User: What is the target?

Expert: It is the 13 kDa ribonucleoprotein-associated protein from Eremothecium gossypii, and the binder is a 118-residue nanobody.

User: Here are the starting sequences, each numbered sequentially rather than by an antibody scheme.

Target: MSSTPNPKAFPLADAALTQQILDVVQQASNMRQLKKGANEATKTLNRGISEFIIMAADCEPIEILLHLPLLCEDKNVPYVFVPSRVALGRACGVSRPVIAASITTNDASAIKSQIYAVKDKIETLLI

Nanobody: QVQLVESGGGLVRPGGSLRLSCAASGSKVKIFALGWYRQAPGKQRELVARILGERRRNYADSVKGRFTISRDNAKNAVYLQMNSLKPEDTAVYYCNAESGDGGYEEYWGQGTQVTVSS

Where is the site?

Expert: It spans a helical stretch of the target from E63 to D74, the loop residues P7, K8, F10 and N76, the strand residue Y79, and the C-terminal end around L126. All structures and binding outcomes here come from computer modelling, not measurement. Each candidate is compared with the parent sequence, the best design up to that point.

User: Does the nanobody mutation E98→R, in CDR3, raise binding?

Expert: It doesn't; predicted binding falls sharply. E98 rests against the target's K8, and with arginine no reliable bound arrangement emerges. A positive charge beside that lysine is a likely problem. The parent sequence stays.

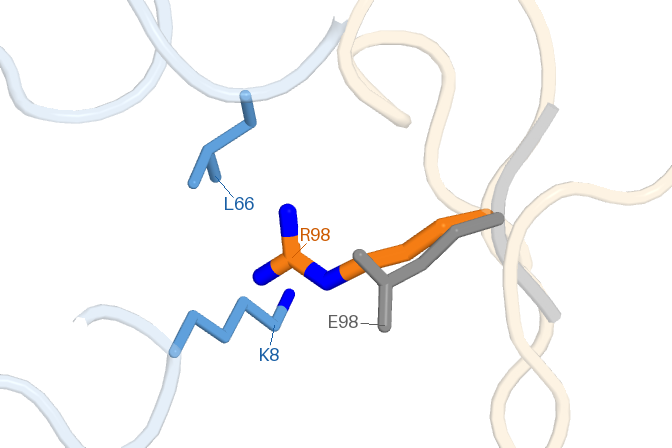
E98→R, overlaid on the parent's pose near target K8 and L66, with the old side chain gray, the new one orange and target residues blue. The close-ups each come from a single predicted structure, whose polar contacts are dashed; a bond that most other predictions lack is treated as absent in the text.

User: Does a candidate with R55→T and R56→W, both in CDR2, hold the target more tightly?

Expert: Seemingly not; its modelled grip loosens greatly. R55 hydrogen-bonds to the target's N76, while R56 forms a salt bridge with E73 and lies against L126. The candidate has no dependable pose, and neither mutation can be blamed alone. Both arginines remain.

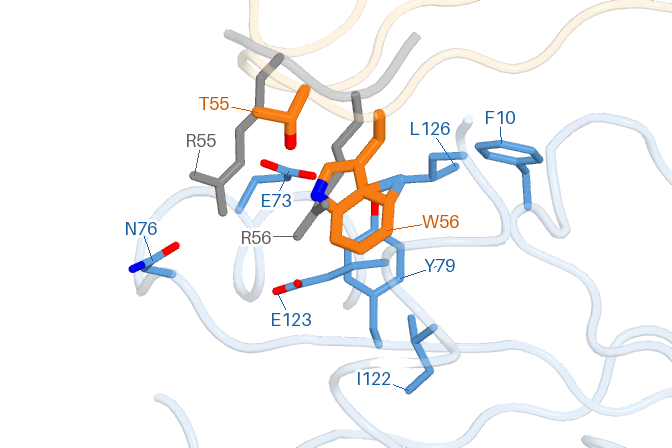
R55→T and R56→W, with target E73, N76 and L126.

User: True or false: L52→Y, in CDR2, changes binding very little.

Expert: False; predicted binding deteriorates. Leucine nestles against the target's P69, L70 and E73, whereas tyrosine leans on F10 instead. The ring may be a poor shape for this spot, and leucine stays.

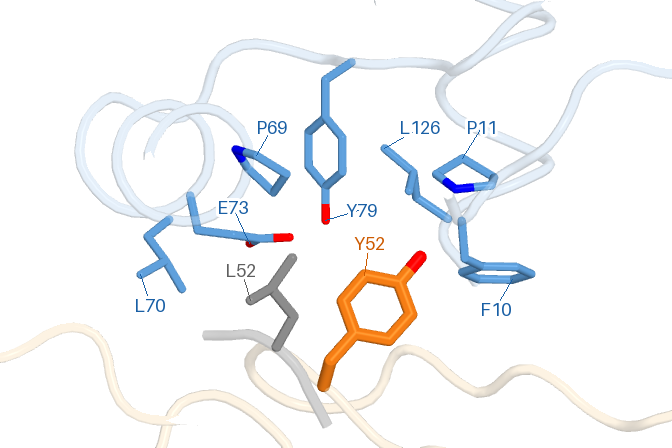
L52→Y among target F10, P69, L70 and E73.

User: Would L52→R bind less well than the parent sequence?

Expert: No, it is predicted to bind about as well. Arginine keeps leucine's contacts and adds hydrogen bonds to the target's Y79 and the backbone of K8 and F10. Meanwhile, the nanobody's R50 replaces N58 in bonding to the backbone of target P7. The extra bonds bring no net gain, so the mutation is not adopted.

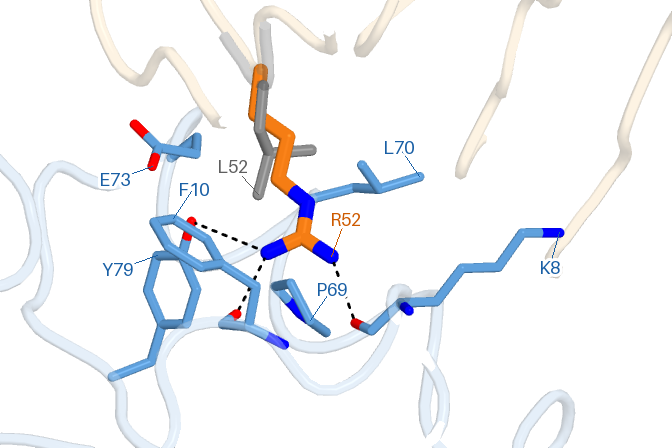
L52→R with target K8, F10, E73 and Y79.

User: I'm tempted to drop E98→Y from the panel. Would that mean missing a better binder?

Expert: No, drop it; predicted binding declines steeply. As with arginine, the contact with target K8 gives way to no trustworthy pose. Tyrosine is neutral, so repulsion cannot explain both results. Both replacements add bulk and remove a negative charge, and either change could matter.

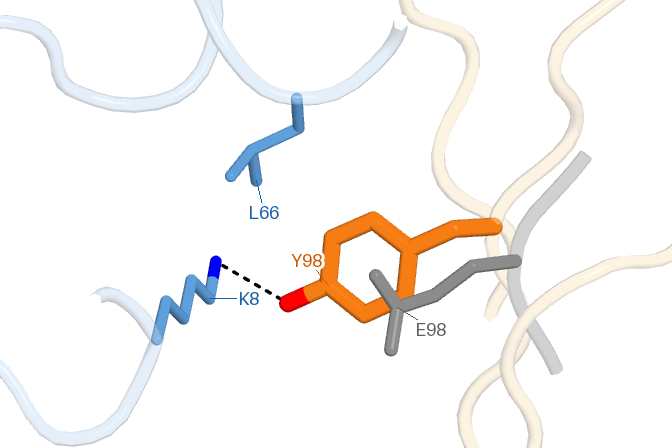
E98→Y near target K8 and L66.

User: Would N58→Q, in CDR2, make a stronger or a weaker candidate?

Expert: Stronger, the prediction suggests. Both amides hydrogen-bond to the backbone of target P7 and rest on F10, so the contacts don't explain the gain. Glutamine's extra methylene may let it reach them more comfortably. This becomes the parent sequence.

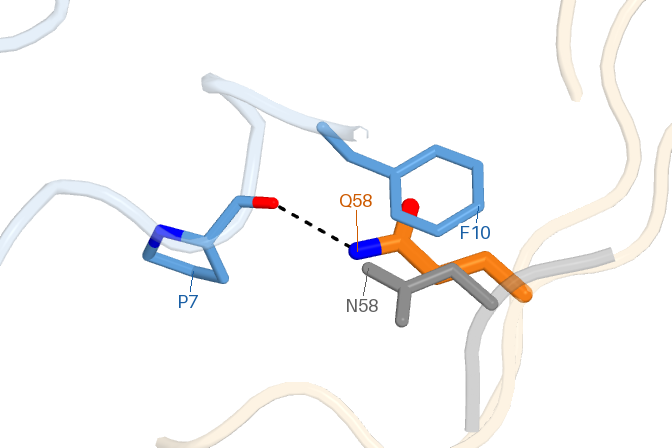
N58→Q beside target P7 and F10.

User: With Q58 in place, does L52→R raise binding?

Expert: It doesn't; it lowers predicted binding. In this parent, leucine contacts the target's E73. Arginine instead lies against F10 and Y79, hydrogen-bonding to the latter, and the nanobody's Y104 loses its hydrogen bond to target K8. A mutation that looks neutral in one background can thus be costly in another. Leucine stays.

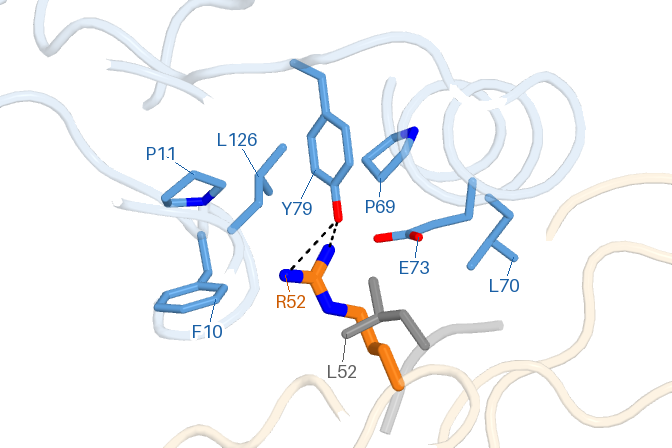
L52→R in the Q58 background, with target F10, E73 and Y79.

User: Does the F32→M candidate, altered in CDR1, hold on more tightly?

Expert: Seemingly yes, in the model. Phenylalanine touches the target's L70 and D74, while methionine contacts only L70, and the nanobody's Y104 gains contact with target H67. A flexible, nonpolar chain may suit L70 better and let its neighbours settle. M32 is carried forward.

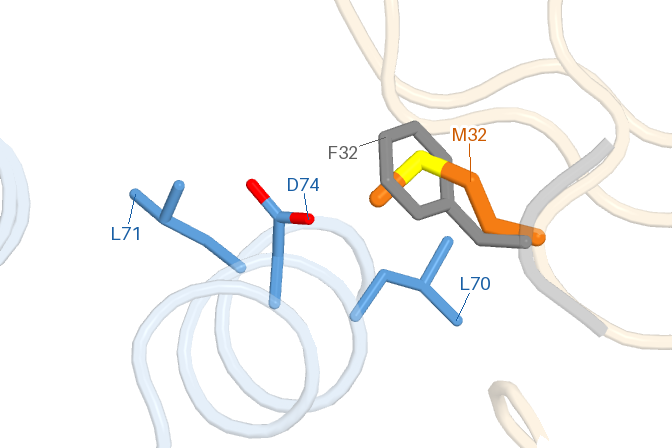
F32→M next to target L70, L71 and D74.

User: True or false: R56→Q together with E106→K, in CDR3, changes binding very little.

Expert: False; computed binding deteriorates badly. R56 has a salt bridge to the target's E73 and both touches L126 and bonds to its backbone. Glutamine trades these for contact with F10 and a hydrogen bond to Y79. At 106, glutamate pairs with target K8 while sitting near the like-charged E63; lysine reverses this, pairing with E63 but putting a positive charge near K8. Either mutation could be responsible, and neither is kept.

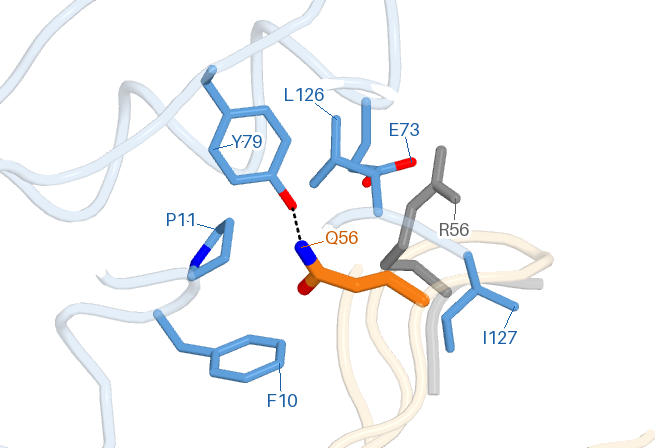
R56→Q with target F10, E73, Y79 and L126.

User: Would L52→F bind less well than the parent sequence?

Expert: Yes, less well by prediction. Leucine here only grazes the target's P69, L70, E73 and Y79. Phenylalanine presses on F10 and E73, and the nanobody's framework Y37 gains a hydrogen bond to target K8. More contact does not help, which again suggests that a ring fits poorly. The parent is unchanged.

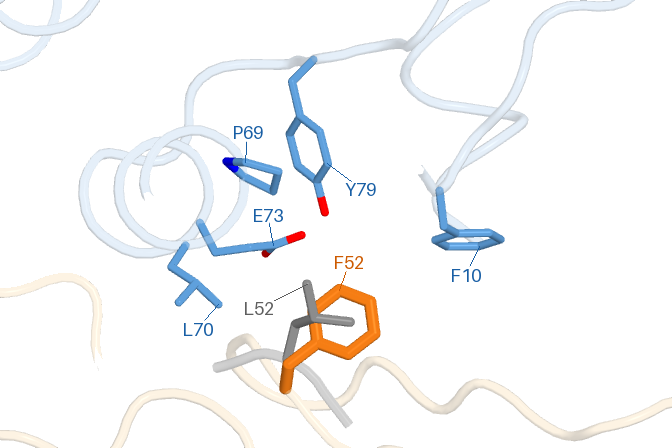
L52→F with target F10, P69, L70 and E73.

User: If I leave out L52→I, do I miss a better binder?

Expert: No, it is expected to bind about the same. Isoleucine replaces leucine's light touches with contact to target F10 and E73, as phenylalanine does. Touching F10 is therefore probably not harmful in itself, and a leucine-sized aliphatic chain seems tolerated. L52 is retained.

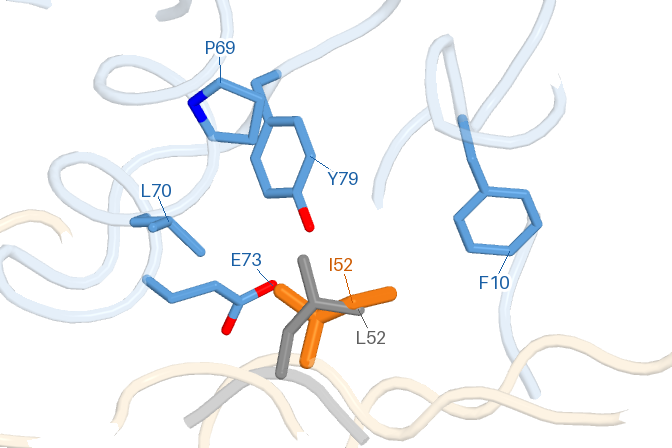
L52→I with target F10, P69, L70 and E73.

User: Is the reversion Q58→N a stronger or a weaker candidate?

Expert: Weaker, it seems from the model. Asparagine keeps the bond to the target's P7 backbone and the contact with F10, and the nanobody's L52 even gains contact with target P69 and L70. The contacts again don't explain the result, but the preference for glutamine holds with either F32 or M32. Q58 stays.

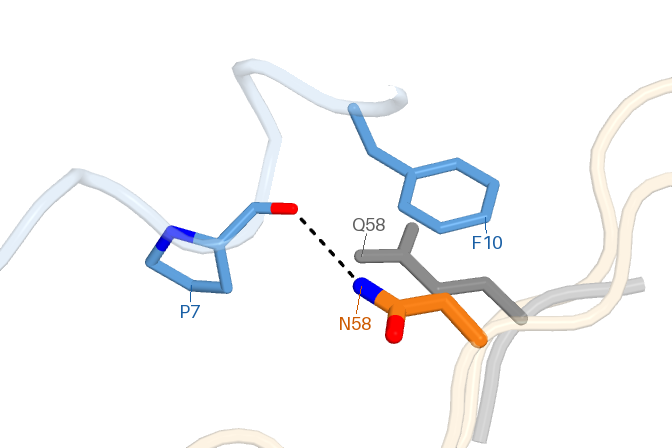
Q58→N beside target P7 and F10.

User: Does combining K30→R in CDR1 with Y104→F in CDR3 raise binding?

Expert: It does, as predicted. Arginine preserves lysine's salt bridge to the target's D74. Lacking the hydroxyl, F104 gives up tyrosine's hydrogen bond to target K8, along with the H67 contact, but lies against K8, E63, L66 and L70. The nanobody's Y37 and N96 now hydrogen-bond to K8, perhaps compensating, although its positive R50 also sits close to that lysine. The credit cannot be divided, and both mutations enter the parent sequence.

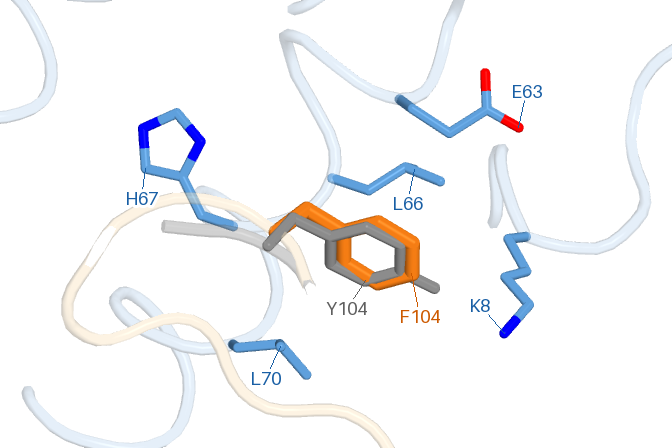
Y104→F with target K8, E63, L66, H67 and L70.

User: Does the L52→Q candidate grip the target more tightly?

Expert: Seemingly not; its predicted grip is far looser. Leucine contacts the target's E73; glutamine keeps that, touches L70 and hydrogen-bonds to the P69 backbone. Elsewhere, however, the nanobody's R50 stops resting on target K8 and its R55 loses the bond to target N76. Accommodating the amide may disturb the rest of CDR2, so leucine remains.

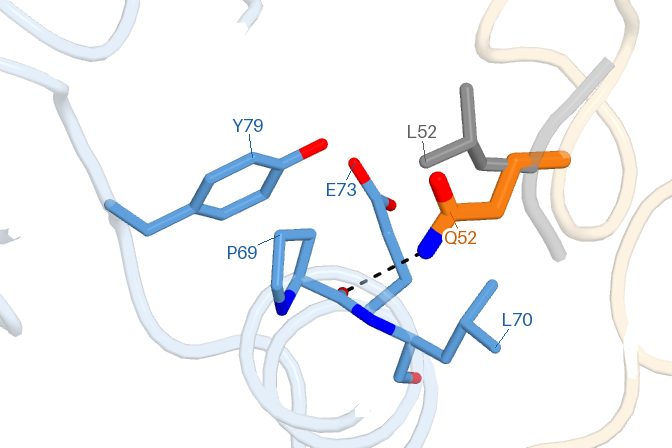
L52→Q with target P69, L70, E73 and Y79.

User: True or false: G100→K with F104→M, both in CDR3, changes binding very little.

Expert: False; modelled binding is much worse. Glycine just brushes the target's H67 and L70, and lysine finds no lasting partner. Methionine keeps only E63 from the patch that phenylalanine covers. The hydrogen bonds from nanobody Y37 to target K8 and from R55 to target N76 also disappear. Losing the ring or the glycine's flexibility could be the cause, and neither mutation is adopted.

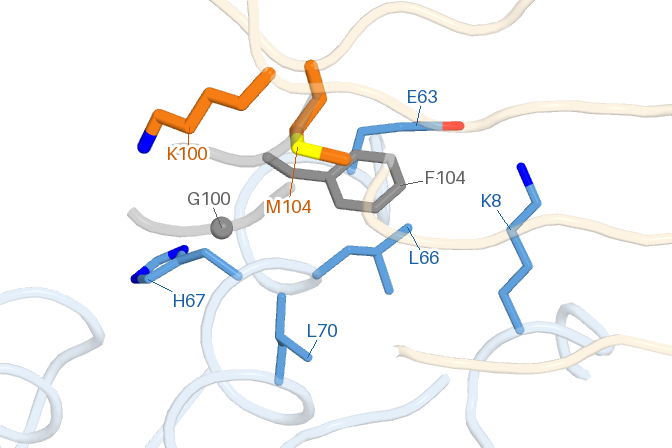
G100→K and F104→M with target K8, E63, L66, H67 and L70.

User: Would R56→N on its own bind less well?

Expert: Yes, it is predicted to bind less well. Asparagine still touches the target's E73 and L126, but a hydrogen bond replaces the salt bridge to E73, and the bond to the L126 backbone is lost. This single mutation suggests that arginine's charge and reach matter, so R56 stays.

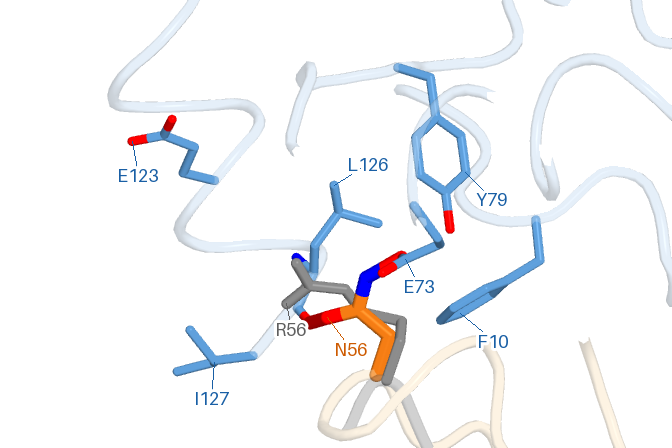
R56→N with target E73, Y79 and L126.

User: Would dropping E105→Q, in CDR3, cost me a better binder?

Expert: No, computed binding is about the same. Neither side chain makes a persistent contact with the target, which probably explains why removing the charge matters little. The parent keeps E105.

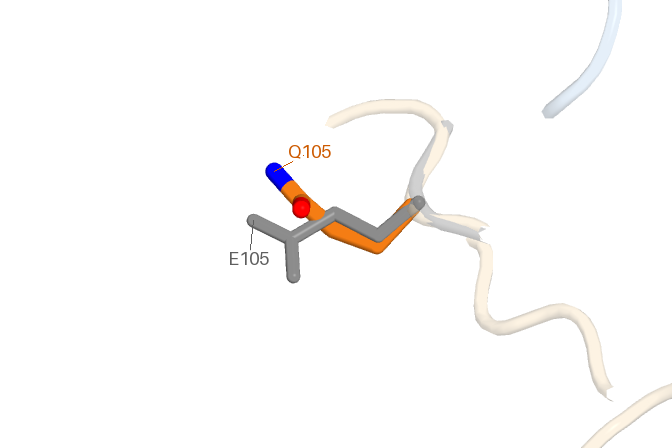
E105→Q, with no target residue close enough to draw.

User: Which design comes out best overall?

Expert: The one carrying K30→R, F32→M, N58→Q and Y104→F. It is predicted to bind far better than the starting nanobody, with a confidently modelled interface.

Final sequence: QVQLVESGGGLVRPGGSLRLSCAASGSKVRIMALGWYRQAPGKQRELVARILGERRRQYADSVKGRFTISRDNAKNAVYLQMNSLKPEDTAVYYCNAESGDGGFEEYWGQGTQVTVSS

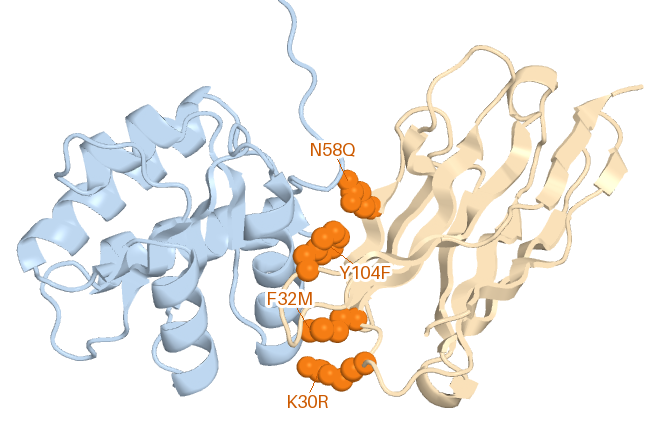
The whole final complex, with the target pale blue, the nanobody pale orange and the side chains that differ from the start as orange spheres.

User: What does this target want from a binder?

Expert: The predictions favor surrounding the target's K8 with acidic and hydrogen-bonding partners: the nanobody's E98 and E106 form salt bridges to it, supported by Y37 and N96. They favor long, positive side chains at 56 and 30, facing the target's E73 and D74, while the nanobody's R55 bonds to target N76. Nonpolar M32 and aromatic F104 cover the target's L70 and L66, though the benefit of F104 is seen only together with R30. At 58, glutamine is preferred to asparagine against target P7 and F10, and at 52, leucine or isoleucine fits.

The predictions argue against rings or glutamine at 52, where arginine is neutral at best, against arginine or tyrosine at 98, and against giving up R56. They also caution against choosing a side chain simply because it adds contacts.